The target is a nuclease from Gemmataceae.

Target sequence: MAKQDPVLKELRSAAKGLLFPSETDAPLEAFAWPGGDGPPDEAAVRANAKVDAEVPVERLTLADLTRTIPDEGRGPFLPLFAVLAHHLSGAAVFKVGETEIDVYIVGRTTDGRYAGVKTKVVET

Starting binder: SEARIRELEAEIDALEATLYQLYTKIFIISLRIEDLQEKIRGNIPGKYTNGERRAIIAELQKERAVLAAIVAELEAQLARAEDELDAEEAQ

A model of the two together, with the target as the first chain:
Amino acid sequence: MAKQDPVLKELRSAAKGLLFPSETDAPLEAFAWPGGDGPPDEAAVRANAKVDAEVPVERLTLADLTRTIPDEGRGPFLPLFAVLAHHLSGAAVFKVGETEIDVYIVGRTTDGRYAGVKTKVVET
Amino acid sequence: SEARIRELEAEIDALEATLYQLYTKIFIISLRIEDLQEKIRGNIPGKYTNGERRAIIAELQKERAVLAAIVAELEAQLARAEDELDAEEAQ
Repeated sequence: MAKQDPVLKELRSAAKGLLFPSETDAPLEAFAWPGGDGPPDEAAVRANAKVDAEVPVERLTLADLTRTIPDEGRGPFLPLFAVLAHHLSGAAVFKVGETEIDVYIVGRTTDGRYAGVKTKVVET
Repeated sequence: SEARIRELEAEIDALEATLYQLYTKIFIISLRIEDLQEKIRGNIPGKYTNGERRAIIAELQKERAVLAAIVAELEAQLARAEDELDAEEAQ
């Protein structure tokens, strides 16, 4: 087997068992993309996630996303978000789509790749 | 030796567990700071005046700086323990 990515292993461990609250409650999955020049931005997300031009992308901070989770359910996400904020530079949240939304929390690793966690949210 | 390897592995596990807790504390402090900053920017009335909000932010920044210094020291200890483990495993 090729090398185990330690950042992805840590993200998978911190995300294990979490379901991001929405109408459909979905797991968070670790992912990695090839890096680019500087921190991830909307263009990087559109290219890597193959987002059609007409699909809207909204950018939020990790703090904004954290605040969308009700207080009583927030605790289990704090270690995951802390790991994302600590290990990744320029970590940001990108919400892709409407109603059925792909959410990417992505930042830049020290070796220059993009990494993070992704989930799905249903908003009506 | 195998005994030394197990000792180093236990030390590394303990350092990582402590670091994980500190990362979480720092993140929570950062959330509180951002919330107070947003209230100052929006001039939102509430329990605290903007002057009091700035004072609370200053105290939180001091606490975060103390925790960040501890993190840096523990990360240095972790790096040394990992290097020592690598050397021990290589014999």

All structures and binding outcomes here are computed predictions, not measurements.

## Mutant 1: F27W

Phe27, on the binder's first helix, rests against the target's Leu62, Leu78, Phe81, Ala82 and Ala85. With F27W, computed binding goes down sharply. No reliable binding pose emerges, perhaps because tryptophan's double ring is too wide for this hydrophobic patch.

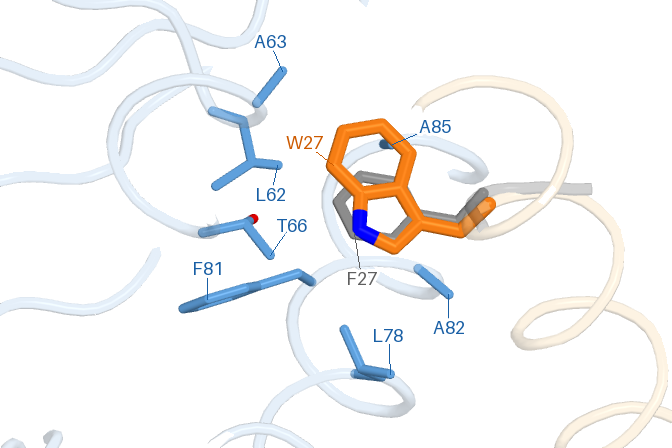
F27W beside target Leu62, Leu78 and Phe81, with the old side chain gray, the new one orange and target residues blue. In every panel, a dashed line is a polar contact in that particular model; the text goes by what most predictions agree on, which may be fewer bonds.

## Mutant 2: Y20R and F27L

Back on the starting binder, Y20R replaces a tyrosine touching target Val83, and F27L removes the ring from the hydrophobic patch. This mutant is expected to be a weaker binder. Arg20 hydrogen-bonds to target Ser13 and meets Ala14 and Pro79. Leu27 keeps target Leu78, Phe81 and Ala82 but loses Leu62 and Ala85, which may account for part of the drop.

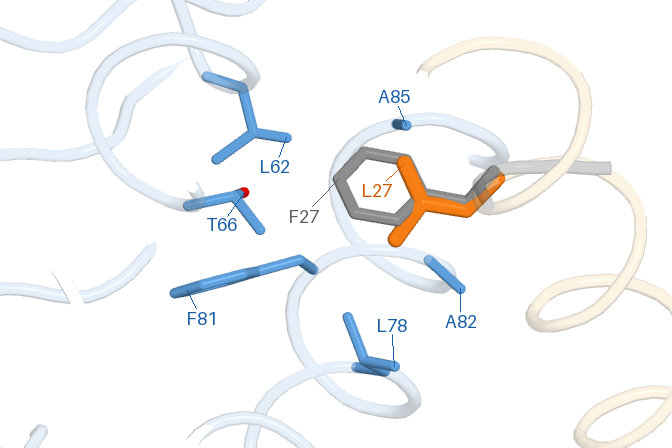
F27L among target Leu62, Leu78, Phe81, Ala82 and Ala85.

## Mutant 3: T24L and E75N

T24L enlarges a threonine lying against target Leu78, while E75N replaces a second-helix glutamate that hydrogen-bonds to target His86. Computed binding falls far below the start, and the binder's placement becomes uncertain. Crowding at position 24 or loss of that hydrogen bond could be responsible.

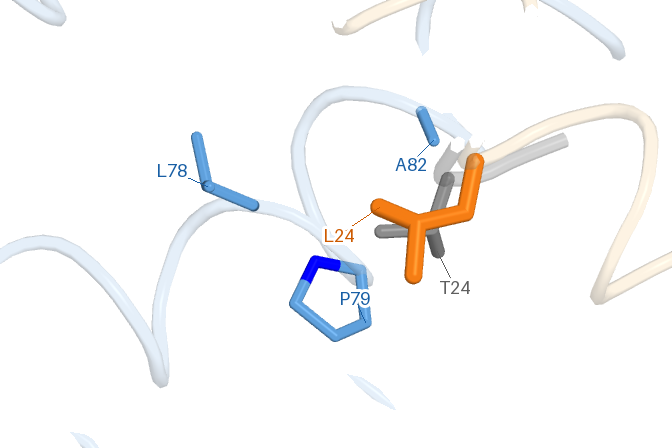
T24L near target Leu78, Pro79 and Ala82.

## Mutant 4: Y23N and T24I

Binder Tyr23 leans on target His86, and Thr24 on target Leu78. Combining Y23N with T24I is expected to give a much weaker binder than the start. The complex has no convincing arrangement, possibly because asparagine lacks the ring's broad surface or isoleucine needs too much room.

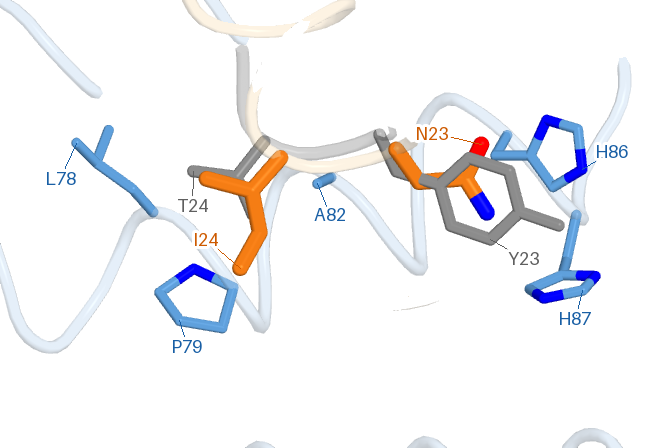
Y23N and T24I with target Leu78, Pro79, His86 and His87.

## Mutant 5: T24V and L31R

T24V trades a hydroxyl for a methyl beside target Leu78, and L31R replaces a leucine touching target Ala63. Computed binding drops steeply from the start, leaving no dependable pose. Valine is about threonine's size, so the missing hydroxyl or the long, charged arginine is a likelier cause than bulk at position 24.

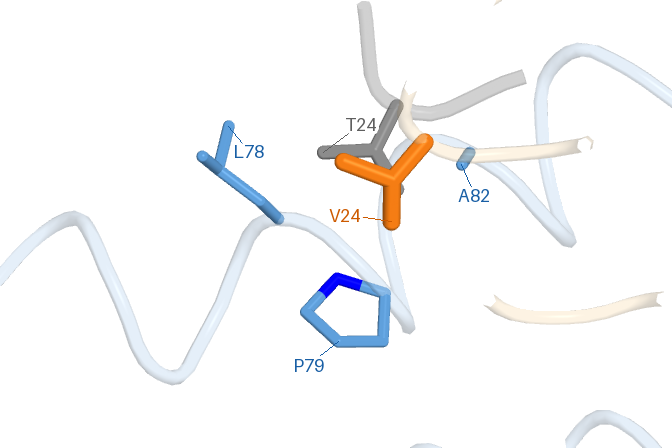
T24V beside target Leu78, Pro79 and Ala82.

## Mutant 6: L31Y and V71Q

L31Y puts a ring where leucine meets target Ala63, and V71Q changes a second-helix valine that only grazes target His86. A much weaker binder is expected, so the start remains the best design so far. Tyrosine may fit poorly here, but there are no trustworthy contacts to explain the result.

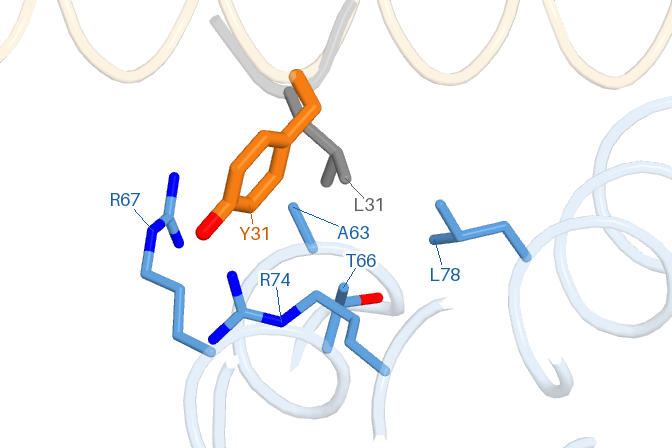
L31Y near target Ala63, Thr66 and Arg67.

## Mutant 7: F27V

F27V puts a small, branched side chain in place of the ring spanning target Leu62, Phe81 and their neighbors. Computed binding goes down a long way, and the binder finds no clear seat. Valine is probably too short to cover the patch, and it is also less suited to a helix.

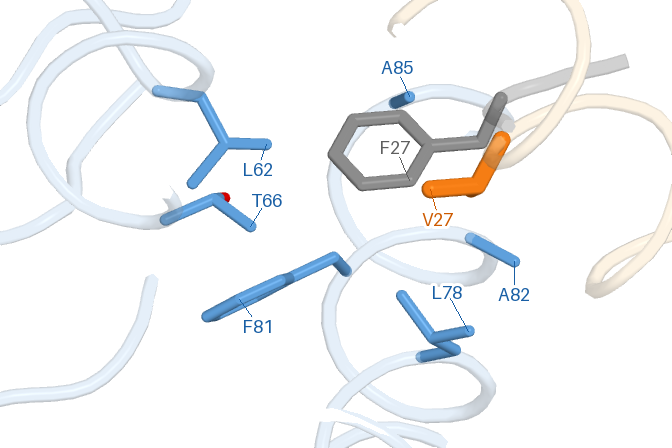
F27V facing target Leu62, Leu78 and Phe81.

## Mutant 8: I26K and F27Y

I26K changes a first-helix residue with no consistent target contact, and F27Y adds a hydroxyl to the ring on the hydrophobic patch. The mutant is expected to be a much stronger binder and becomes the best design so far.

Tyr27 keeps phenylalanine's packing and adds hydrogen bonds to target Thr66 and the backbone of Leu62. Lys26 merely brushes target His86, while binder Glu34 gains a salt bridge to target Arg67. The hydroxyl probably matters most, since it finds polar partners without sacrificing the ring's fit, though this pair does not isolate it.

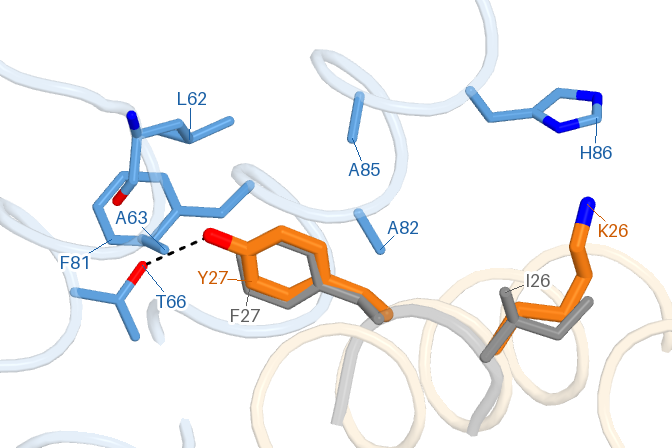
F27Y and I26K with target Leu62, Thr66, Phe81 and His86.

## Mutant 9: Y23H and Y27L

In this new background, Y23H shrinks a ring touching target His86 and His87, and Y27L removes the tyrosine bonded to target Leu62 and Thr66. Computed binding falls heavily, with no well-defined complex. Leucine cannot make those hydrogen bonds, and histidine may add to the loss by covering less surface.

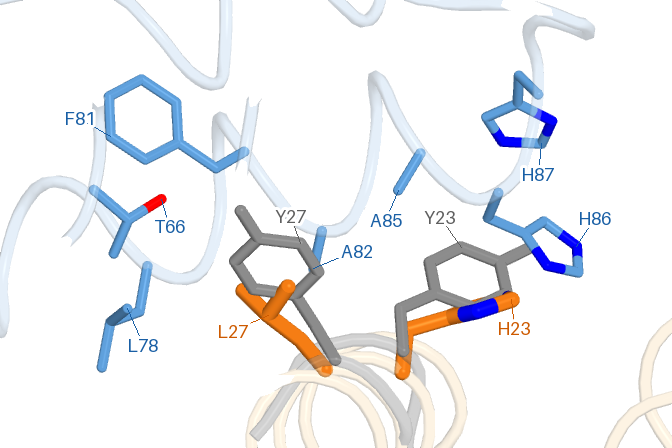
Y27L and Y23H, laid onto the earlier design's pose, near target Thr66, Phe81, His86 and His87.

## Mutant 10: E34D and E38N

Farther along the first helix, E34D shortens the partner of target Arg67, and E38N neutralizes a glutamate with no lasting target contact. Computed binding goes up, and both changes are carried forward. Asp34 keeps the salt bridge, while Asn38 just reaches Arg67. The shorter acid may hold the bridge more steadily, but such similar contacts do not really explain the gain.

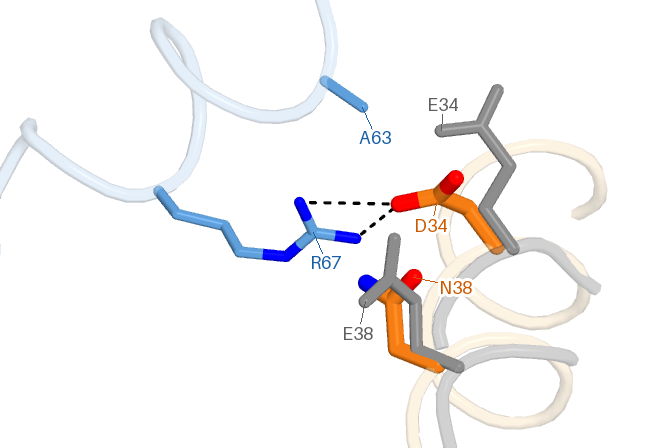
E34D and E38N beside target Ala63 and Arg67.

## Mutant 11: Y27R and N38E

Y27R replaces the hydrogen-bonding ring on the hydrophobic patch, and N38E restores glutamate where asparagine skims target Arg67. The result is expected to be a far weaker binder than mutant 10. Its position on the target is unresolved, plausibly because a flexible, charged arginine is costly to bury against nonpolar residues.

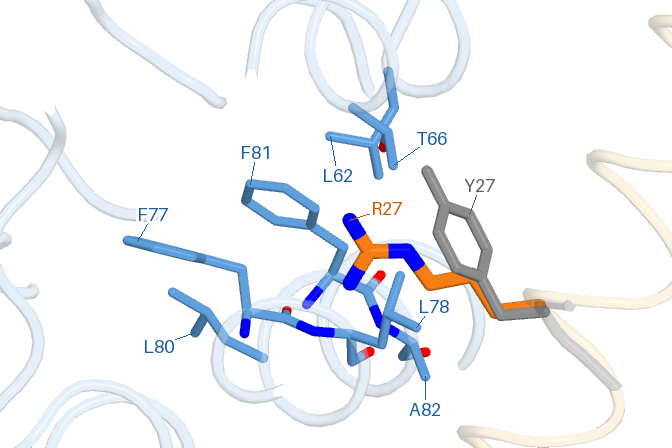
Y27R, laid onto the earlier design's pose, among target Leu62, Thr66, Leu78 and Phe81.

## Mutant 12: Y20L

In the best design so far, Tyr20 touches target Glu10 and Val83 and hydrogen-bonds to Glu10. Y20L is expected to make a stronger binder, and the change is kept. Leu20 settles against target Pro79, which binder Thr24 now contacts too. Nonpolar packing around the proline seems to be worth more than a hydrogen bond that water could also supply.

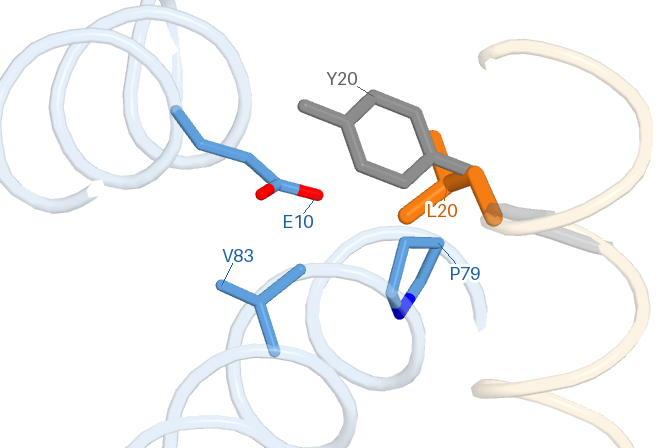
Y20L with target Glu10, Pro79 and Val83.

## Mutant 13: Y27F and D34L

Y27F removes the hydroxyl bonded to target Leu62 and Thr66. D34L replaces an aspartate that pairs with target Arg67, touches Ala63 and sits near the like-charged Asp64. Computed binding goes down relative to mutant 12. Phe27 retains the packing without the hydrogen bonds, and Leu34 only grazes Ala63. The lost polar interactions likely outweigh any relief from charge repulsion.

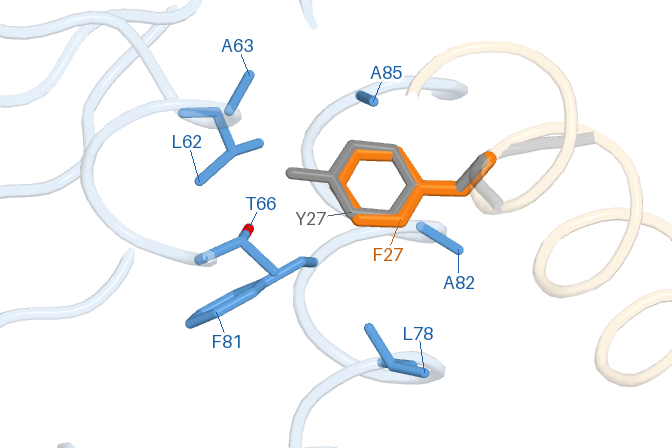
Y27F beside target Leu62, Thr66 and Phe81.

## Mutant 14: T24Y and D34E

T24Y introduces a ring where threonine meets target Leu78 and Pro79, and D34E lengthens the acid paired with target Arg67. Compared with mutant 12, this is expected to be a much weaker binder.

Tyr24 keeps threonine's partners, and Glu34 keeps the salt bridge but leaves target Ala63. Binder Tyr23 gains target Ala82 and Lys26 hydrogen-bonds to target His86, yet Leu20 loses Pro79. The bulky ring may be shifting the helix.

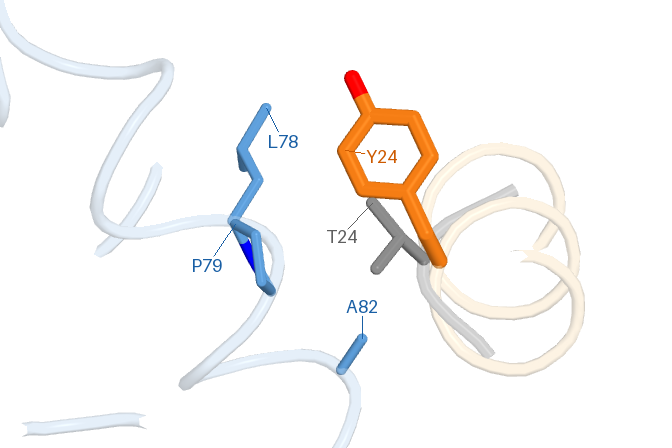
T24Y near target Leu78, Pro79 and Ala82.

## Mutant 15: T24W

T24W alone replaces the same threonine against target Leu78 and Pro79. Computed binding drops far below that of the best design so far. Trp24 holds only Leu78, and binder Leu20 again loses Pro79, although Lys26 bonds to target His86. This single change supports the idea that position 24 has little spare room.

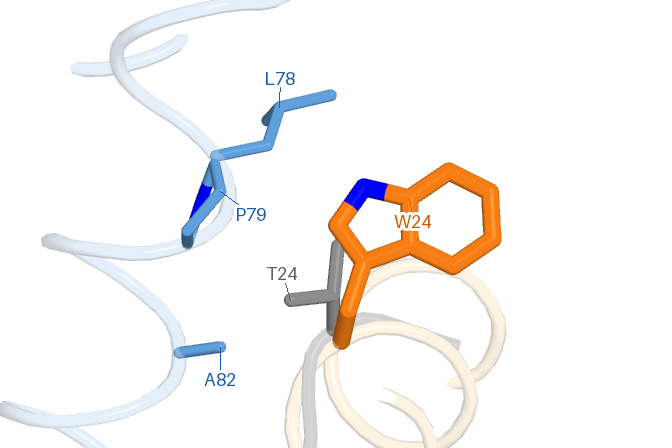
T24W beside target Leu78, Pro79 and Ala82.

## Mutant 16: Y23N and V71K

Y23N removes the ring lying on target His86 and His87, and V71K replaces a valine at the edge of His86. A far weaker binder than mutant 12 is expected.

Asn23 touches His86 and makes a backbone hydrogen bond to it, but no longer reaches His87. Binder Lys26 rests on His86 and Lys71 brushes it, while Glu75 loses its hydrogen bond there. The new contacts apparently cannot replace the old ones.

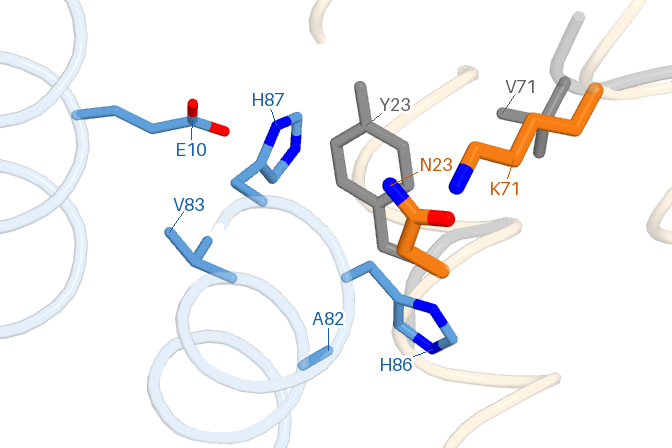
Y23N and V71K with target Ala82, Val83, His86 and His87.

## What this target wants

The best design overall is mutant 12, which carries Y20L, I26K, F27Y, E34D and E38N. Its interface is predicted with confidence, and it is expected to be a much stronger binder than the start.

Final binder: SEARIRELEAEIDALEATLLQLYTKKYIISLRIDDLQNKIRGNIPGKYTNGERRAIIAELQKERAVLAAIVAELEAQLARAEDELDAEEAQ

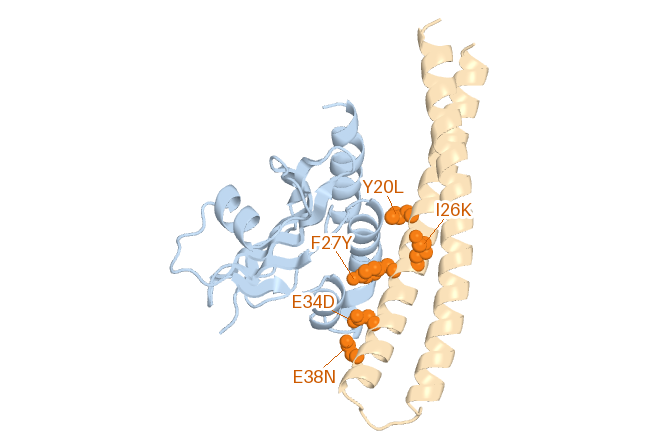
The final complex, with the target pale blue, the binder pale orange and side chains that differ from the start as orange spheres.

The predictions favor a binder helix laid across the target's helical, hydrophobic patch. At its center, binder position 27 does best as tyrosine, whose ring covers the patch while its hydroxyl reaches target Thr66 and the Leu62 backbone. Around it, the favored binder residues are Leu20 against Pro79, an aromatic Tyr23 against His86 and His87, and a compact Thr24 against Leu78 and Pro79. Binder Ile28 and Leu31 extend the nonpolar face to target Leu78, Ala63 and Thr66.

Acidic side chains suit the edges, where binder Asp34 and Asp35 pair with target Arg67 and binder Glu75 bonds to target His86.

The predictions most clearly disfavor tryptophan or valine at position 27 and tryptophan at 24. Leucine or arginine at 27, the other replacements tried at 24, smaller polar residues at 23, and arginine or tyrosine at 31 also look unfavorable, though each appears only alongside another change.